# A minibinder and its interface with a conserved Sulfolobaceae protein

Our starting design was a 74-residue minibinder, set against a largely helical surface of a conserved protein from Sulfolobaceae.

The binder began as: SREEEITRLAAELLSKVKTGTGTRLELKEIIVRLAHLTSPMGKPVEPFLFADDEDFDEDDKIMVGVHFVFNQLL

The target, possibly a single domain of that protein, read: MKLEEEILKFLKDMSAKEEELEFLIINLFRPQLENKGIKLGKIRREYMVDDVGVLQVGYVLPIIYYEEGDKLYLFVSKNFADYGAIEQLLIREKLLSGKFNKPILRFLVAFTIPKKYYELASKMGITVIAQNIIE

The predicted pose of the binder on its target:
Amino acid sequence: MKLEEEILKFLKDMSAKEEELEFLIINLFRPQLENKGIKLGKIRREYMVDDVGVLQVGYVLPIIYYEEGDKLYLFVSKNFADYGAIEQLLIREKLLSGKFNKPILRFLVAFTIPKKYYELASKMGITVIAQNIIE
Amino acid sequence: SREEEITRLAAELLSKVKTGTGTRLELKEIIVRLAHLTSPMGKPVEPFLFADDEDFDEDDKIMVGVHFVFNQLL
Repeated sequence: MKLEEEILKFLKDMSAKEEELEFLIINLFRPQLENKGIKLGKIRREYMVDDVGVLQVGYVLPIIYYEEGDKLYLFVSKNFADYGAIEQLLIREKLLSGKFNKPILRFLVAFTIPKKYYELASKMGITVIAQNIIE
Repeated sequence: SREEEITRLAAELLSKVKTGTGTRLELKEIIVRLAHLTSPMGKPVEPFLFADDEDFDEDDKIMVGVHFVFNQLL
């Protein structure tokens, strides 16, 4: 097996740890996020409960966010971001919007994202920070 | 050559992470060297890896660094 194929296999096999590393990945890309004109304070990771039932009463999701003044900044990271990454961000946004009455700015951080999903997320108003955009 | 050094370091890093060998410092140094060889974007990984931040597990930081450089190679 060529080295590149072994590396790709390793990255795919390690995707199971992705949720555990999500917060660190977002912090790795902090400088790139700030280059988008955002001065970030302490980004928080909290498990939030849906008390109101915007999704399902008692549902619990990890939310990675930063709150400043009149805005919320919501973050999701993926090793390989596809349509599911956008869906995850929207689901977490829905829960967060039930907790706060503030506009939410949405950020998708990825090591790799296909161009079509980069363009789709951008069209939806999601800010995408990606190491690699592939065809 | 640079391409040969990149290949050697990537293979060494892959082997060490798969077998659980190598010290934390050894792994960090390989990651930083690979990042320098493959792109200027690699410079952000060194401050991340060596930051004195007690909130983050060092093995997890190393694994994020591994993902960063491996994705740069592909």

Every structure and outcome here reflected what a computational prediction made of the interface, and none came from a laboratory measurement.

Helix 4 of the binder supplied most of the contacts. Its M63, V64, H67, F68 and F70 lay along a hydrophobic stretch of the target that included I7, F10, L11, L21, L24, L28 and F111. On one flank, binder helix 1 met target L3, E6 and F10. On the other, binder F48 in helix 3 and F56 in a loop covered the area around target L24.

In each round, we compare a variant with its parent, meaning the best design up to that point.

## Helix 1 and the length of helix 4

Round 1 modified the binder through L14->F, in helix 1, and its predicted affinity fell. The leucine had rested on target E6 and F10, and the phenylalanine reached L3 and I7 as well. Elsewhere, though, binder A11 lost target L3, binder K18 lost target F10, and binder M63 lost target L21. The bulky ring may have made its new contacts at the expense of the overall fit.

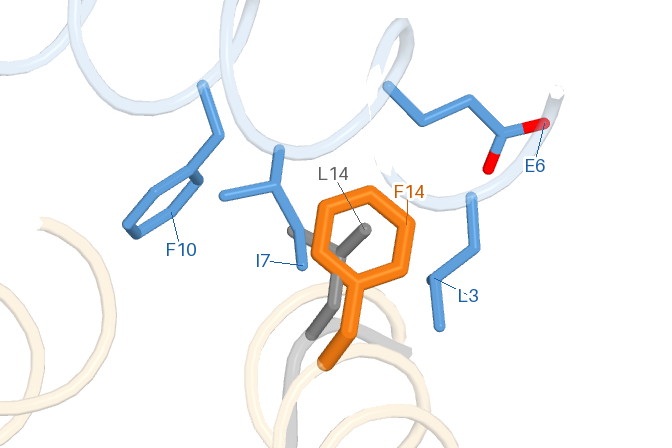
L14->F, with the old side chain in gray, the new one in orange, and target L3, E6, I7 and F10 in blue. In every panel, a dashed line is a polar contact in that particular model; the text follows the consensus of the predictions, so the two can differ.

Carrying D60->Q, early in helix 4, the binder of round 2 was predicted to bind like its parent. Aspartate and glutamine both lay against target L21, which suggested that the negative charge mattered little there. The mutation was not kept.

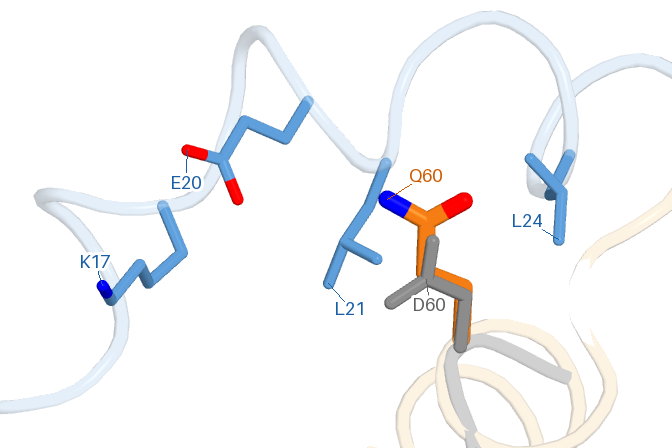
D60->Q beside target K17, E20, L21 and L24.

As for round 3, V45->M/V64->L, in helices 3 and 4, gave a binder expected to hold the target far more loosely. Methionine at 45 turned a glancing approach to target L28 into a real contact. Leucine at 64 kept target L24, I25 and L28 but exchanged L21 for F111, while binder D60, K61 and F68 lost target L21, L24 and L28, respectively. A longer side chain in so central a spot may have pushed helix 4 out of position, although the two mutations were never tested apart.

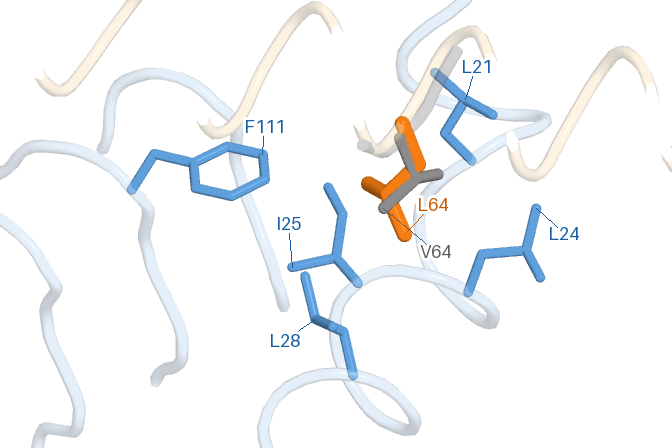
V64->L among target L21, L24, I25, L28 and F111.

For L73->I in round 4, the affinity prediction showed no departure from the parent. At this far end of helix 4, either side chain only grazed target I7, so moving the branch point probably had little to disturb. The leucine stayed.

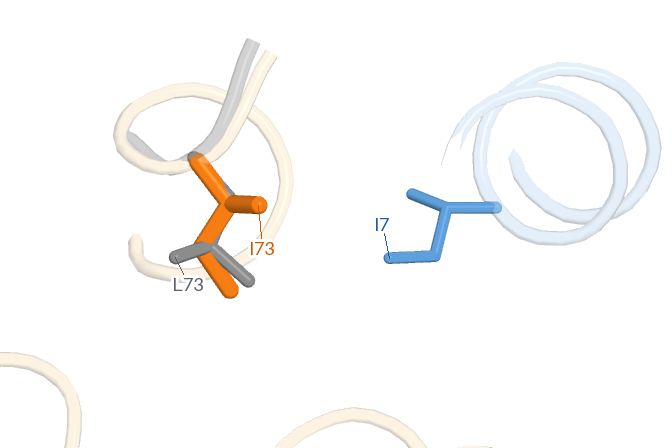
L73->I near target I7.

The F68->V variant of round 5, modelled in complex with the target, appeared to be a far weaker binder. From the middle of helix 4, the phenylalanine had spanned target L28, F29, F111 and Q131. Valine kept only the contact with F111 and the backbone hydrogen bond to Q131. That bond was apparently no substitute for a large ring filling the hydrophobic space.

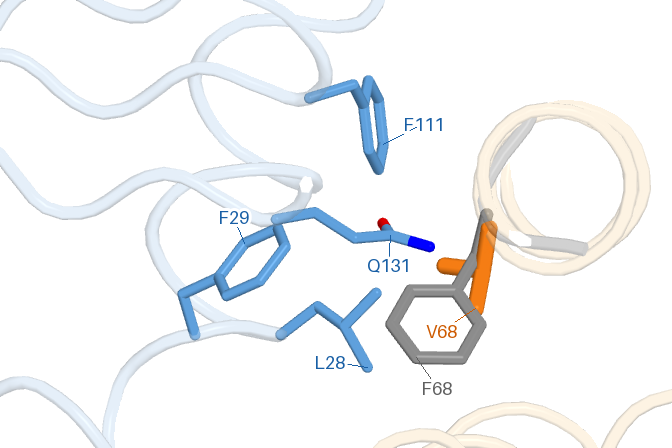
F68->V with target L28, F29, F111 and Q131.

## The helix 3 edge

In round 6, variant P44->D was predicted to enhance affinity, and it became the parent. The proline, in helix 3, had only skimmed target L28 and Q32. Aspartate settled against target P31 and formed a hydrogen bond with Q32, something a proline side chain cannot do. This polar attachment seemed to outweigh losses elsewhere, including the hydrogen bond from binder N71 to target T112.

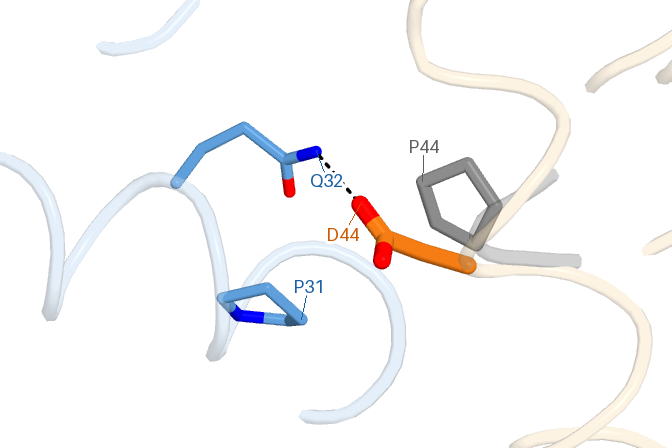
P44->D next to target P31 and Q32.

## The middle and later turns of helix 4

Round 7 altered this parent through H67->Q, and its computed affinity held steady. Like histidine, glutamine lay against target L11 and F111, and its amide added a hydrogen bond to target N79. Meanwhile, binder M63 lost target L21. A new hydrogen bond can bring little net benefit, since both partners must first give up water.

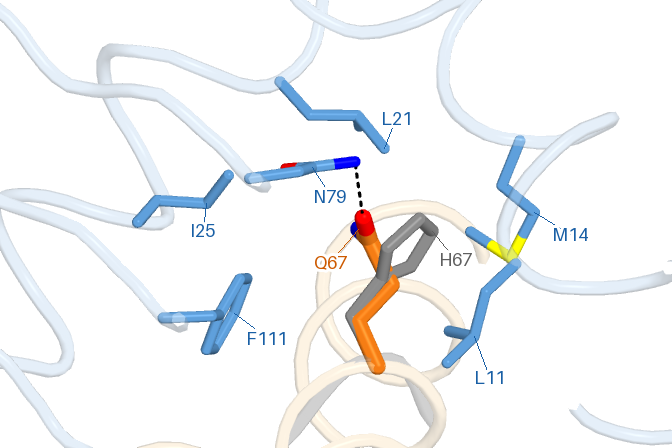
H67->Q among target L11, M14, L21, I25, N79 and F111.

With H67->M instead, the binder of round 8 was also expected to bind like the parent. Methionine kept target L11 and F111 and reached N79. Binder N71 gained a hydrogen bond to that same N79, while binder M63 again lost target L21. Position 67 thus seemed to accept both polar and nonpolar side chains of similar size, and the parent kept its histidine.

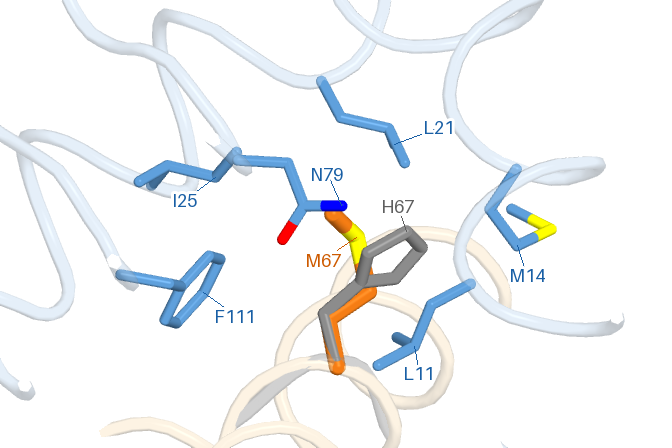
H67->M among target L11, M14, L21, I25, N79 and F111.

Turning to round 9, M63->L/F70->Y was predicted to loosen binding. In the parent, M63 had touched target F10 and L21, whereas leucine met M14 and K17 instead. Tyrosine at 70 retained the contacts with target I7, F10 and L11, but brought a hydroxyl into that oily patch. The shifted packing, the added polarity or both could have been responsible.

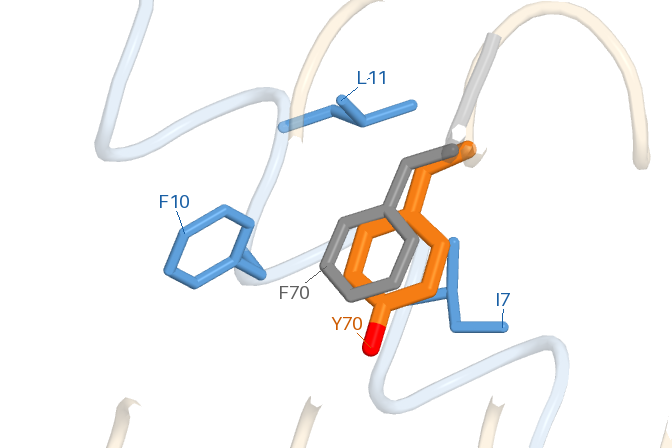
F70->Y against target I7, F10 and L11.

For Q72->Y in round 10, the computed affinity marked a decline from the parent. The glutamine, late in helix 4, had formed a hydrogen bond with target Q131, and tyrosine merely leaned on that residue. The likely lesson was that a well-placed polar partner suited this spot better than extra bulk.

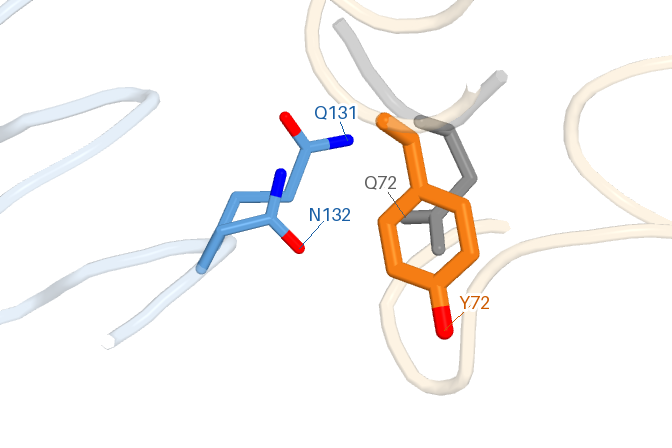
Q72->Y beside target Q131 and N132.

## The flanks, in helices 1 and 3

Modelled with the target, the A11->L/F48->G variant of round 11 looked to be a much weaker binder. Binder position 11, in helix 1, touched target L3 as either alanine or leucine. In helix 3, F48 had covered target L24, N27 and L28, whereas glycine hardly reached N27. The salt bridge from binder D55 to target K42 also disappeared. Replacing a large ring with a residue that tends to destabilize helices was the more plausible cause, but neither mutation was isolated.

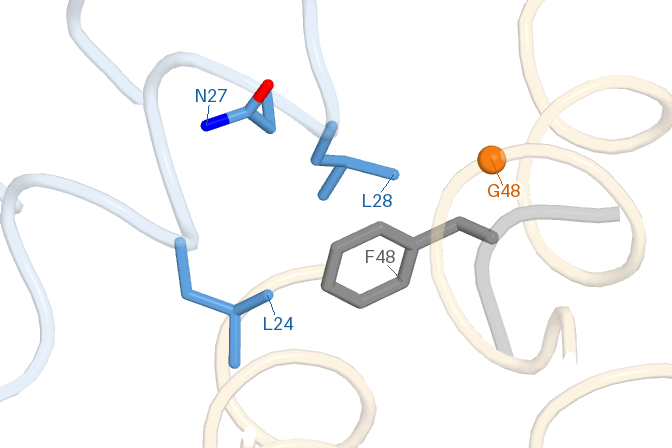
F48->G with target L24, N27 and L28.

In round 12, variant L14->P was predicted to lower affinity. Proline kept target E6 but lost F10, and binder M63 also came away from target F10 and L21. Lacking a backbone amide hydrogen, proline may have distorted helix 1. As with phenylalanine at this position, binder A11 lost target L3, so leucine seemed to seat this flank better than either replacement.

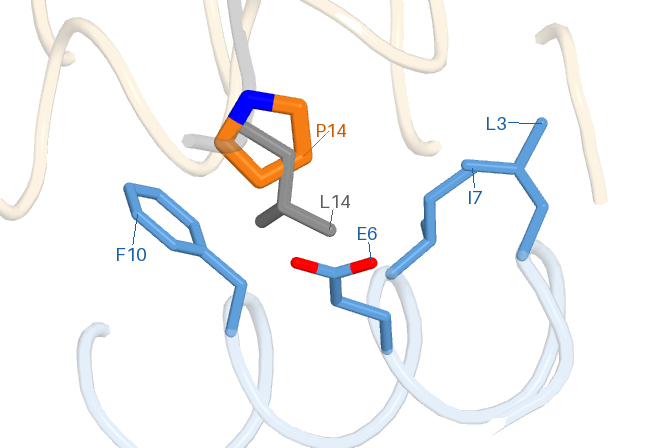
L14->P beside target L3, E6, I7 and F10.

## The target-facing side of helix 4

Round 13 changed the binder through F68->Y/F70->Y, and its predicted affinity dropped. Both rings kept their target partners: L28, F111 and Q131 for position 68, and I7, F10 and L11 for position 70. The visible loss was in a loop, where binder M41 left target F29 and Q131. The rings' own contacts did not explain the result, though partly burying hydroxyls could have been costly. F70->Y had now appeared in two poorer variants, but never alone.

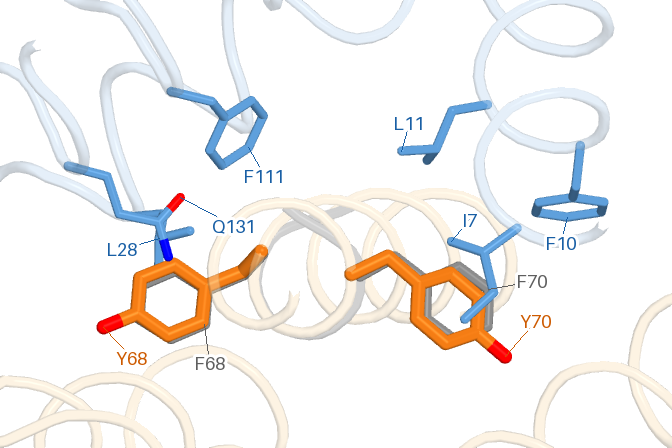
F68->Y/F70->Y with target I7, F10, L11, L28, F111 and Q131.

Bearing D60->M, the binder of round 14 was computed to bind about as well as the parent. Methionine kept target L21 and L24 and added E20, and binder K61 regained target L24. With acidic, amide and hydrophobic side chains faring alike, position 60 looked permissive. The aspartate remained.

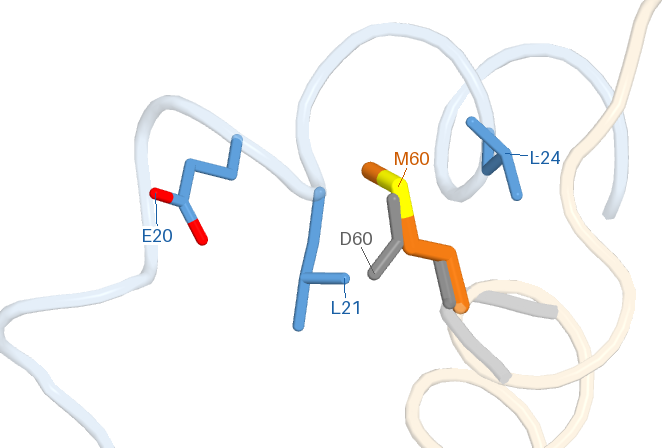
D60->M near target E20, L21 and L24.

As for N71->H in round 15, the binder was predicted to grip the target more tightly, and it became the parent. The asparagine, late in helix 4, had touched target F111 and made a backbone hydrogen bond to N132. Histidine preserved both, reached target L11, N79 and F80, and restored the hydrogen bond to T112. Nearby, binder L74 gave up target I7 for L11 and F80. A flat ring with polar nitrogens probably suited this mixture of hydrophobic and polar neighbours.

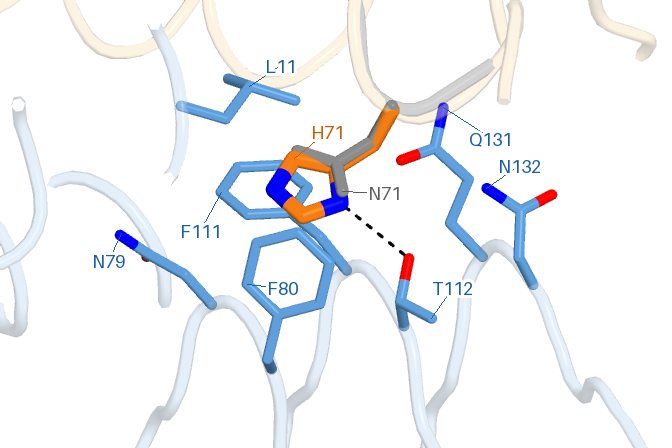
N71->H among target L11, N79, F80, F111, T112, Q131 and N132.

For P47->N/H67->M in round 16, the affinity prediction was an improvement over the parent, and both mutations were kept. Position 47, in helix 3, had no lasting contact with the target before or after. Methionine at 67 retained target L11, M14 and F111 and added N79. Binder H71 gained a hydrogen bond to target N79, and binder F68 regained target F29. Because H67->M alone had been neutral in an earlier parent, we cannot give it the credit. It may have worked together with H71, or removing the proline may have helped helix 3 indirectly.

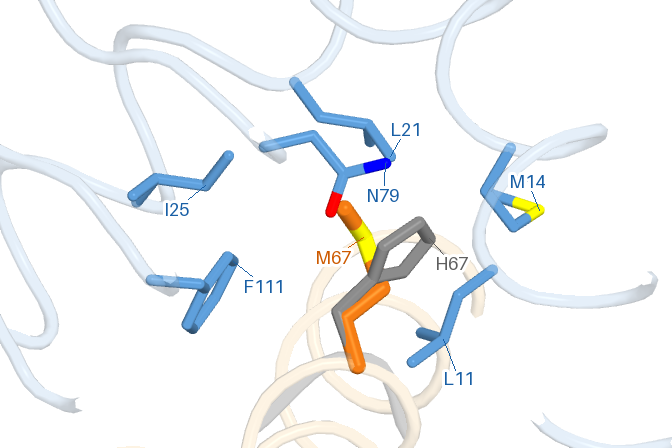
H67->M surrounded by target L11, M14, L21, I25, N79 and F111.

## The interface as a whole

The best design came from round 16 and carried P44->D/P47->N/H67->M/N71->H. It was predicted to bind far better than the starting design, and its interface was modelled with confidence.

Its sequence was: SREEEITRLAAELLSKVKTGTGTRLELKEIIVRLAHLTSPMGKDVENFLFADDEDFDEDDKIMVGVMFVFHQLL

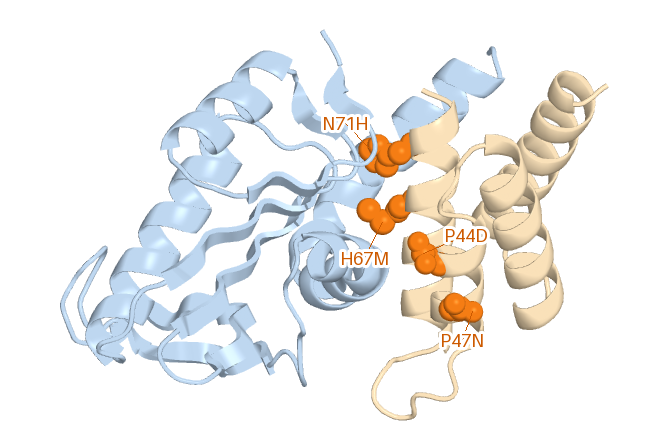
The whole final complex, with the target in pale blue, the binder in pale orange, and the side chains that differ from the start as orange spheres.

So what did this target want from a binder? The predictions favored a closely fitted hydrophobic centre, with a large ring at binder position 68 against target L28, F29 and F111, and leucine at binder position 14 against target F10. They also favored keeping binder F48, M63, the compact V64 and F70, although that evidence came only from paired mutations.

Around that centre, the predictions favored side chains able to form specific hydrogen bonds: binder D44 with target Q32, binder Q72 with target Q131, and binder H71 with target N79 and T112. Binder N47 and M67 were favored as a pair once H71 was present, while binder positions 60 and 73 tolerated the replacements tried.

The changes to avoid, by these predictions, were a small side chain at binder position 68, proline or phenylalanine at 14, and tyrosine at 72. Less certainly, they included removing the ring at 48, placing leucine at 63 or 64, and adding hydroxyls to the rings at 68 and 70. Extra contacts alone did not ensure better predicted binding, which seemed to depend on how well each side chain fitted its neighbours.